The starting design is an antibody Fv modelled against a KTSC domain-containing protein from Gammaproteobacteria, which it holds mainly through its heavy-chain loops.

Target sequence: MTEWVSVSSTAICRIGYDAESMRMYIDFKDSDPVYTFCRVPENVFREFISARSVGRYYHQYIKDRYDC

Starting design: VH: EVQLVESGAEVKKPGASVKVSCKASGYTSTNYFMHWVRQAPGQRLEWMGWIYFYSGTTKYSQKFQDRVTITRDTSASTAYMELSSLRSEDTAIYYCAREPPVIPGVPPDGLYNVMAYWGQGTLVTVSS VL: QSALTQPASVSGSPGQSITISCTGTSSDIGSGSRLSWFQQHPGKAPKLMLYDASKRPSGVSSRFSGSKSGNTASLTISGLQAEDEADYYCSSFIKGDDPVFGGGTKLTVL

In silico complex, binder last:
Amino acid sequence: MTEWVSVSSTAICRIGYDAESMRMYIDFKDSDPVYTFCRVPENVFREFISARSVGRYYHQYIKDRYDC
Amino acid sequence: EVQLVESGAEVKKPGASVKVSCKASGYTSTNYFMHWVRQAPGQRLEWMGWIYFYSGTTKYSQKFQDRVTITRDTSASTAYMELSSLRSEDTAIYYCAREPPVIPGVPPDGLYNVMAYWGQGTLVTVSS
Amino acid sequence: QSALTQPASVSGSPGQSITISCTGTSSDIGSGSRLSWFQQHPGKAPKLMLYDASKRPSGVSSRFSGSKSGNTASLTISGLQAEDEADYYCSSFIKGDDPVFGGGTKLTVL
Repeated sequence: MTEWVSVSSTAICRIGYDAESMRMYIDFKDSDPVYTFCRVPENVFREFISARSVGRYYHQYIKDRYDC
Repeated sequence: EVQLVESGAEVKKPGASVKVSCKASGYTSTNYFMHWVRQAPGQRLEWMGWIYFYSGTTKYSQKFQDRVTITRDTSASTAYMELSSLRSEDTAIYYCAREPPVIPGVPPDGLYNVMAYWGQGTLVTVSS
Repeated sequence: QSALTQPASVSGSPGQSITISCTGTSSDIGSGSRLSWFQQHPGKAPKLMLYDASKRPSGVSSRFSGSKSGNTASLTISGLQAEDEADYYCSSFIKGDDPVFGGGTKLTVL
């Protein structure tokens, strides 16, 4: 179902992905809600969790692109 | 350049099914969304569903979800739309339309979530 | 399925400017939506003319411009030419939701 990956980041705790729905979830540090993103290709999720800087990747490639 | 070529016109009786194909050529990858959109004579464009070509993940319009099936064959670079339980109201031109590909790590230029490339259309006529 | 409202027809003379409106709800046209305009000549597939409300893909004339304010988008065609006679559709692609189309506007060049 949803694959959760803990990441090393000052801003993000973990990133979840559900390949059947193409939904991605981000659990931000110091924020209560888990944020949902839609129509996210699996290869984007894989690159995101493997990025040298997860926080910078989010800002450059995720933010404002996959909002539901 | 991307070209989408659809299968030929079809004539069907009520209650039958039709399957339209859409073959992509040019600079093709599998990392893109393909849509099916229909247009009855004199009517607006009507979205039916999309498929993410790489994974085969689909989303259907609520109107069509019980009768439409969208599939693809990655080795043939071809998407398919099958509509079952045909009625005369299903007489329409059926278009495939493709979004620009998603390329990981490349910043968007704003050309995303848009039906940028269209097939020529397939006329499906349903008559008793 | 939500619908975007367009005038049924507009007309203009060669050389004039015309504007086609597209009105929806805040969920259809608001700040989160991706708004596009398509041109469709008789017997042909739609062609993308504008995306993200105002941006032109390569190969589309600068005579085509667009704007969005509130729940209304506008397509403006300047220097009207005979070949601009076509049907024009707006479309809204809400992030993670279903695309919707306007009813279309028939442009006649007199």

All structures and effects on binding are predictions from assessing computer-built interfaces, not measurements. H: and L: mark the binder's heavy and light chains, each numbered sequentially, and unprefixed residues belong to the target.

The target's Arg39 forms a salt bridge with H:Glu99 and a hydrogen bond with H:Asn113, while H:Phe33, H:Trp50 and L:Phe93 lie against it. Met22 meets H:Phe33, H:Trp50, H:Tyr52 and H:Thr57. The long CDR-H3 loop also reaches Pro41, the helical residues Asn43, Glu47 and Tyr61, and Arg65. Each candidate is made from, and compared with, the best design so far, called the template.

Q: What does H:Glu99→Trp/H:Asn113→Gln do? Both original residues sit in CDR-H3 and make polar bonds to Arg39.

A: The calculation strongly disfavors it, and the model cannot place the binder reliably. Tryptophan puts a bulky, neutral ring where a negative charge was, and the longer glutamine may misplace its amide. Either could disturb the hold on Arg39.

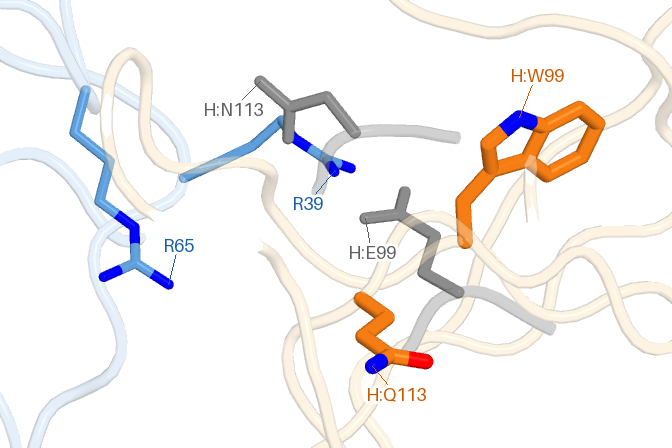
H:Glu99→Trp/H:Asn113→Gln overlaid on the template pose near Arg39 and Arg65, with old side chains gray, new ones orange and target residues blue. In every panel, a dashed line is a polar contact in that particular model; a bond that most other predictions lack is treated as absent in the text.

Q: How does H:Glu99→Arg/H:Pro104→Glu fare? The glutamate pairs with Arg39, and the CDR-H3 proline rests on Asn43.

A: It comes out far behind in the prediction, with no dependable binding arrangement. An arginine facing Arg39 would turn attraction into repulsion, and removing the proline may also loosen the loop.

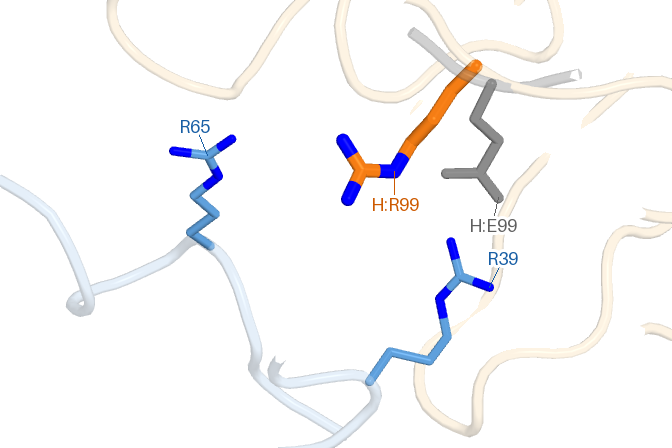
H:Glu99→Arg overlaid on the template pose, with Arg39 and Arg65.

Q: What about H:Tyr52→Val/H:Gly105→Lys? The CDR-H2 tyrosine covers Met22 and Pro41, while the glycine's backbone hydrogen-bonds to Glu47 and Tyr61.

A: The predicted effect is strongly negative, and the binder's position becomes uncertain. Lysine might seem a natural partner for Glu47, but glycine allows close approaches and backbone angles that other residues resist. Valine also has much less reach than tyrosine.

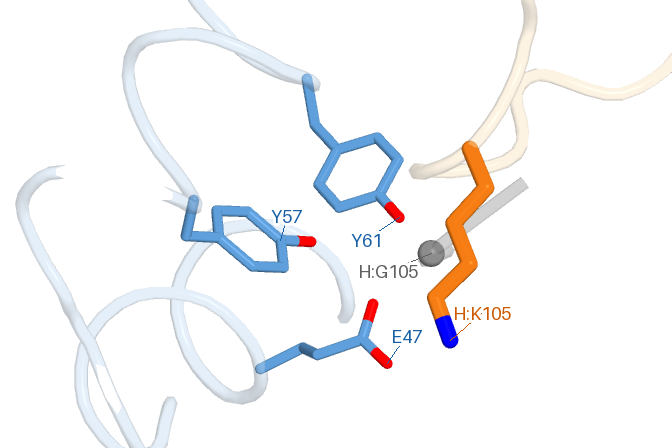
H:Gly105→Lys overlaid on the template pose, with Glu47, Tyr57 and Tyr61.

Q: Consider H:Phe33→Trp/H:Tyr52→Ser. The CDR-H1 phenylalanine touches Met22 and Arg39, and the tyrosine touches Met22 and Pro41. What follows when one grows and the other shrinks?

A: The pair is predicted to be very harmful, and no convincing complex emerges. Ring surface may not be transferable between these positions: tryptophan could crowd one spot while serine leaves the other bare.

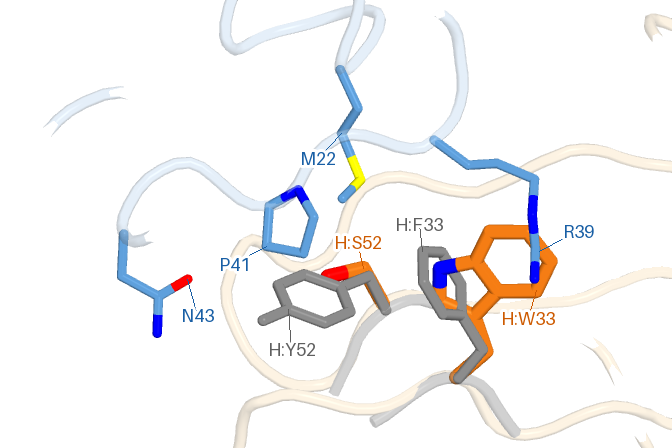
H:Phe33→Trp/H:Tyr52→Ser overlaid on the template pose, with Met22, Arg39, Pro41 and Asn43.

Q: What comes of H:Glu99→Leu/H:Val106→Pro? The glutamate is Arg39's charged partner, whereas the CDR-H3 valine only grazes Tyr61 and Arg65.

A: The modelled interaction gets much weaker, with no trustworthy placement. Leucine is close to glutamate in size but cannot form a salt bridge. Proline could also strain the backbone beside H:Gly105.

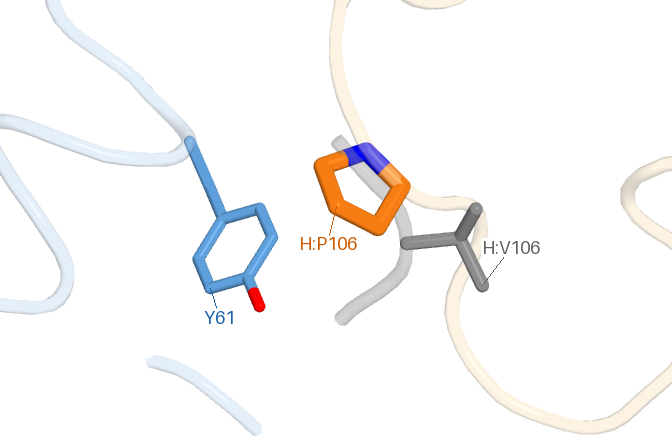
H:Val106→Pro, shown with Tyr61.

Q: How does H:Phe33→Ile/H:Pro108→Leu compare? The ring lies against Met22 and Arg39, and the CDR-H3 proline against Arg65.

A: It falls far behind in the prediction, and the model finds no clear way to seat it. Both replacements are hydrophobic, so shape may be what matters: isoleucine has no flat face, and leucine does not restrain a loop as proline does.

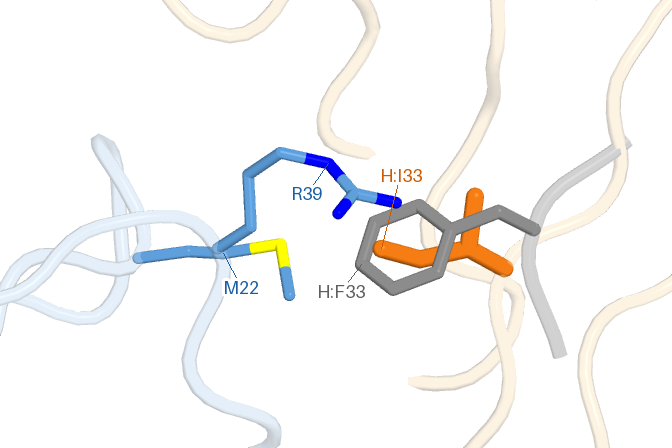
H:Phe33→Ile, shown with Met22 and Arg39.

Q: What happens with H:Thr57→Val/L:Phe93→Trp? The CDR-H2 threonine contacts Met22, and the CDR-L3 phenylalanine contacts Arg39.

A: The calculation favors it, and it becomes the template. H:Val57 keeps Met22 and adds Glu20, while L:Trp93 stays against Arg39. Swapping a hydroxyl for a methyl plausibly suits the nonpolar methionine, and tryptophan still offers arginine an aromatic face. Their contributions cannot be separated.

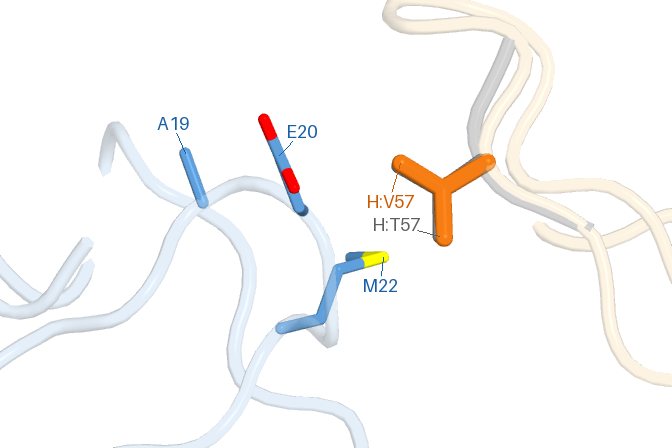
H:Thr57→Val, shown with Ala19, Glu20 and Met22.

Q: Where does H:Tyr52→His/H:Tyr112→Lys lead? The first tyrosine spans Met22 and Pro41, and the second, in CDR-H3, leans on Arg65.

A: The predicted effect is negative. H:His52 retains Met22 but loses Pro41, which H:Asn31 now touches. H:Lys112 hydrogen-bonds to the backbone of Asp64, and L:Arg34 to that of Asp67. These new bonds apparently do not make up for the lost tyrosine contacts.

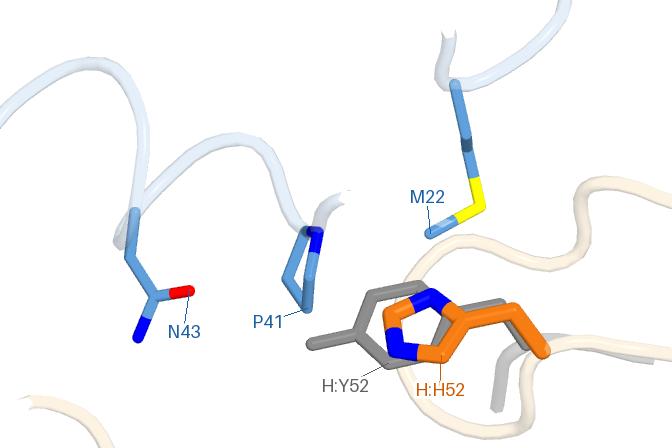
H:Tyr52→His, shown with Met22, Pro41 and Asn43.

Q: What if charge and ring trade places, as in H:Glu99→Tyr/L:Trp93→Glu? The glutamate bonds to Arg39, and the tryptophan lies against it.

A: The swap is heavily disfavored by the calculation, which yields no reliable complex. Arg39 probably needs each partner in a particular place, since arginine forms hydrogen bonds along its edge and stacks through its face.

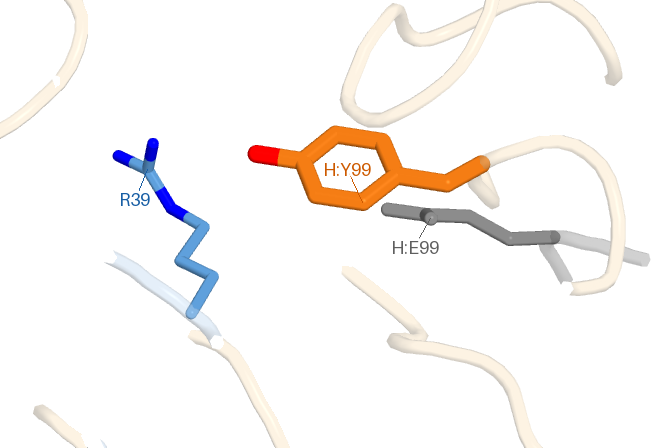
H:Glu99→Tyr, shown with Arg39.

Q: How does H:Phe33→Leu/H:Tyr52→Trp turn out? Both original rings touch Met22, with the first also on Arg39 and the second on Pro41.

A: The modelled interaction weakens sharply, leaving the binder's orientation unresolved. Shrinking H:33 and enlarging H:52 does no better than the reverse, suggesting that this patch depends on closely fitted ring shapes.

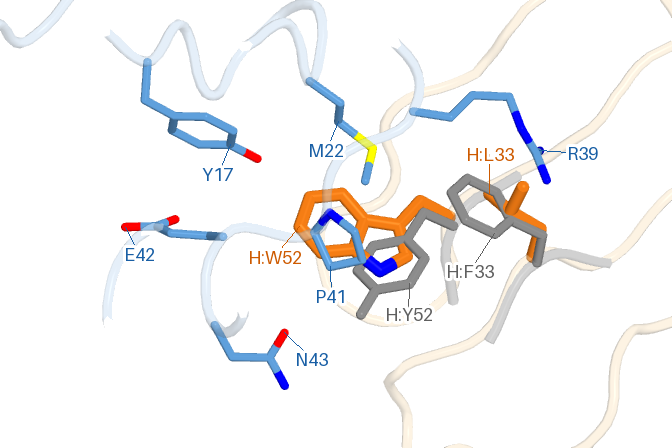
H:Phe33→Leu/H:Tyr52→Trp overlaid on the template pose, with Tyr17, Met22, Arg39, Pro41, Glu42 and Asn43.

Q: What is the effect of H:Tyr52→Gly/H:Tyr112→His? These tyrosines contact the Met22–Pro41 patch and Arg65, respectively.

A: It is predicted to be very harmful. Neither new residue keeps a consistent contact with the target, although H:Asn31 picks up Pro41. Glycine removes the side chain entirely, probably leaving a gap over a nonpolar surface.

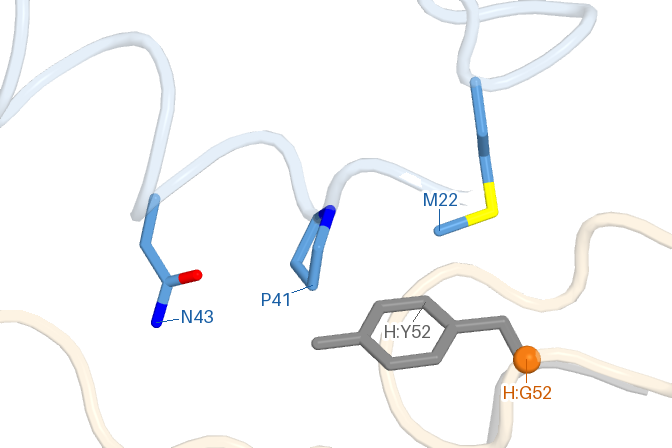
H:Tyr52→Gly, shown with Met22, Pro41 and Asn43.

Q: What does L:Trp93→Phe/L:Lys95→Leu bring? The tryptophan rests on Arg39, while the CDR-L3 lysine only brushes Cys68.

A: This candidate comes out ahead in the prediction and is the new template. The restored L:Phe93 keeps Arg39, and L:Leu95 settles against Cys38, Arg39 and Tyr66. Asn43 also gains a contact with H:Asn31 and a hydrogen bond to the H:Val102 backbone. Leucine plausibly adds nonpolar surface while removing a positive charge near Arg39, though it is not tested alone.

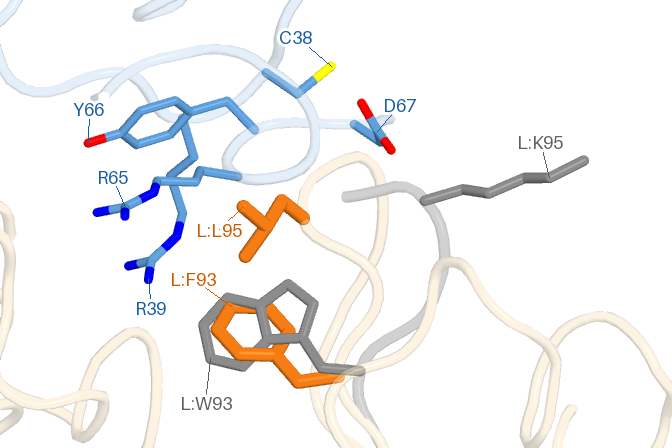
L:Trp93→Phe/L:Lys95→Leu with Cys38, Arg39, Arg65, Tyr66 and Asp67, the old binder overlaid on the new pose.

Q: And L:Phe93→Leu/L:Leu95→Lys? Both current residues touch Arg39, and the leucine also meets Cys38 and Tyr66.

A: The predicted effect is large and negative. L:Leu93 hardly reaches Arg39, L:Lys95 lies against Cys68 instead, and the recent gains at Asn43 vanish. This fits a preference for a ring at L:93 and a nonpolar side chain at L:95.

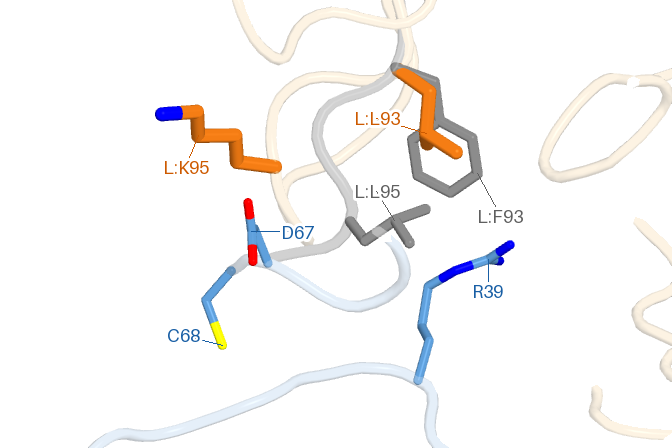
L:Phe93→Leu/L:Leu95→Lys with Arg39, Asp67 and Cys68, the old binder overlaid on the new pose.

Q: How does the template respond to H:Asn31→Asp/H:Pro108→Asn? The CDR-H1 asparagine touches Asn43, and the proline touches Arg65.

A: The modelled interaction gets weaker. Both new residues make only glancing contact, and H:Val102 loses its hydrogen bond to Asn43. Aspartate may be unwelcome near a helix bearing Glu42 and Glu47, and CDR-H3 may miss the proline's stiffness.

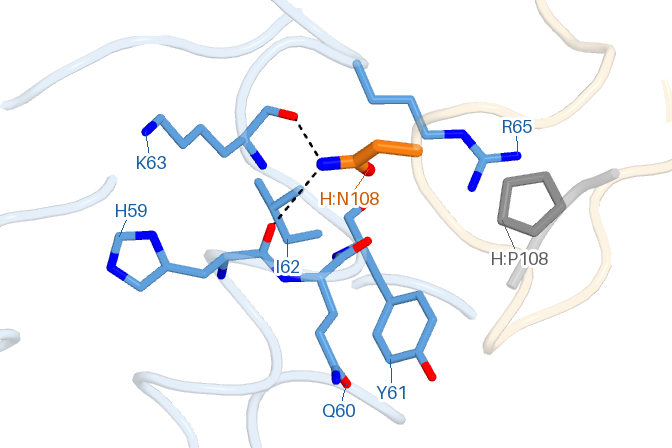
H:Pro108→Asn with the target stretch His59 to Lys63 and Arg65, the old binder overlaid on the new pose.

Q: What results from H:Asn31→Phe/H:Tyr112→Asn? The asparagine sits against Asn43, and the tyrosine against Arg65.

A: The pair is predicted to be helpful and is carried into the template. H:Phe31 covers Asn43, and the H:Pro108 backbone gains a hydrogen bond to Arg65. H:Asn112 has no lasting target contact, H:Val102 releases Pro41 and Asn43, and H:Pro104 leaves Asn43. The broad ring and a shifted CDR-H3 may outweigh these losses, but the contacts alone do not explain the gain.

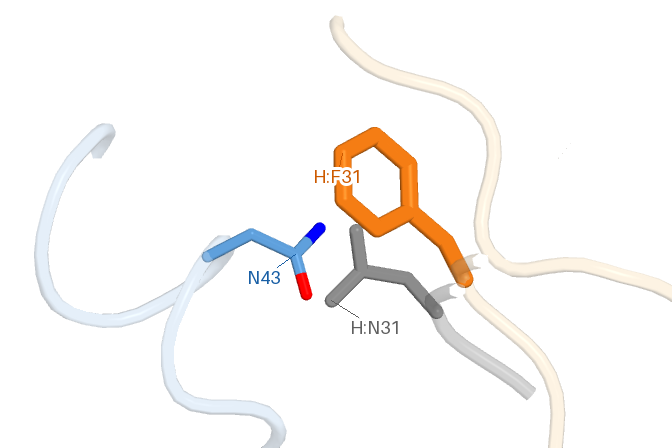
H:Asn31→Phe, shown with Asn43.

Q: What about the more polar H:Phe31→Gln/H:Val57→Thr? The phenylalanine contacts Asn43, and the valine Met22.

A: The calculation disfavors it by a wide margin. H:Gln31 hydrogen-bonds to Asn43, H:Thr57 keeps Met22, and L:Asp97 forms a salt bridge with Arg23. H:Val102 and H:Pro104 regain Pro41 and Asn43, respectively. However, the template's hydrogen bonds from H:Tyr52 to Asn43 and from L:Arg34 and H:Pro108 to Arg65 disappear. Nonpolar cover and those bonds seem worth more than the replacements.

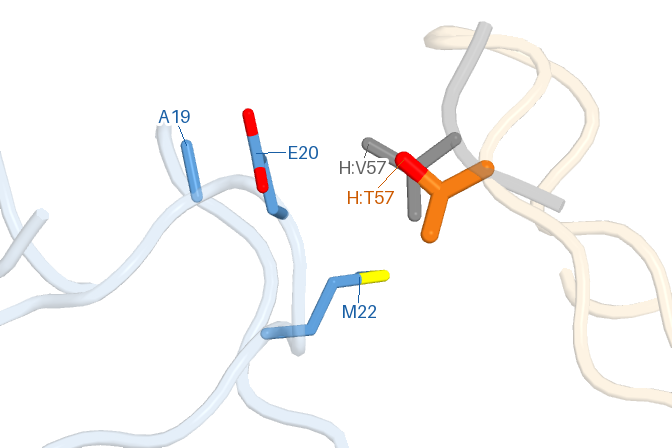
H:Val57→Thr, shown with Ala19, Glu20 and Met22.

Q: How does H:Ser55→His/L:Phe93→Tyr fare? The CDR-H2 serine skims Glu42, and the phenylalanine lies against Arg39.

A: It comes out far behind in the prediction, without a well-defined complex. Since tryptophan was accommodated at L:93 earlier, size alone is an unlikely explanation. The tyrosine hydroxyl may be poorly placed, or histidine may crowd CDR-H2.

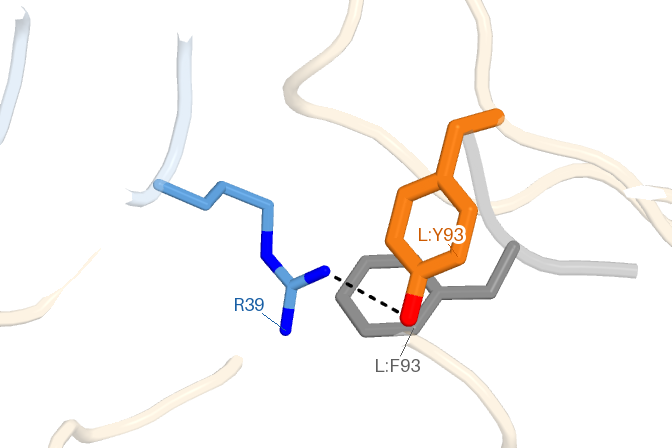
L:Phe93→Tyr, shown with Arg39.

The best design overall carries H:Asn31→Phe/H:Thr57→Val/H:Tyr112→Asn/L:Lys95→Leu. It comes out far ahead of the start in the prediction, and its interface is modelled with confidence.

Final design: VH: EVQLVESGAEVKKPGASVKVSCKASGYTSTFYFMHWVRQAPGQRLEWMGWIYFYSGVTKYSQKFQDRVTITRDTSASTAYMELSSLRSEDTAIYYCAREPPVIPGVPPDGLNNVMAYWGQGTLVTVSS VL: QSALTQPASVSGSPGQSITISCTGTSSDIGSGSRLSWFQQHPGKAPKLMLYDASKRPSGVSSRFSGSKSGNTASLTISGLQAEDEADYYCSSFILGDDPVFGGGTKLTVL

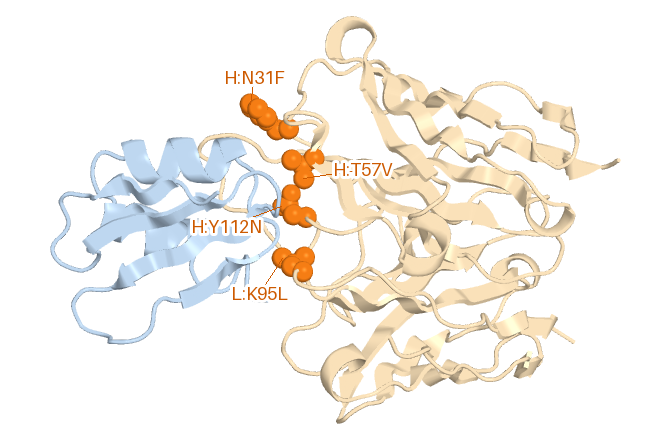
The whole final complex, with the target pale blue, the binder pale orange and side chains that differ from the start as orange spheres.

Because every candidate pairs its edits, preferences at individual positions remain inferences. The predictions favor enclosing Arg39 with a negative charge at H:Glu99, an amide at H:Asn113 and aromatic rings at H:Phe33, H:Trp50 and L:93, where phenylalanine or tryptophan can serve. Beside them, nonpolar L:Leu95 extends the contact to Cys38 and Tyr66.

They also favor hydrophobic cover for Met22, including H:Val57, with H:Tyr52 reaching across to Pro41 and bonding to Asn43, and H:Phe31 lying over Asn43. In CDR-H3, they favor keeping H:Gly105 for its backbone bonds to Glu47 and Tyr61, and H:Pro107 and H:Pro108 against Tyr61 and Arg65. L:Arg34 bonds to the Arg65 backbone, while H:112 need not touch the target.

The predictions argue against replacing H:Glu99, H:Phe33, H:Tyr52 or H:Pro108, against a nonaromatic residue at L:93, and against trading well-fitted nonpolar surface for a new hydrogen bond or salt bridge.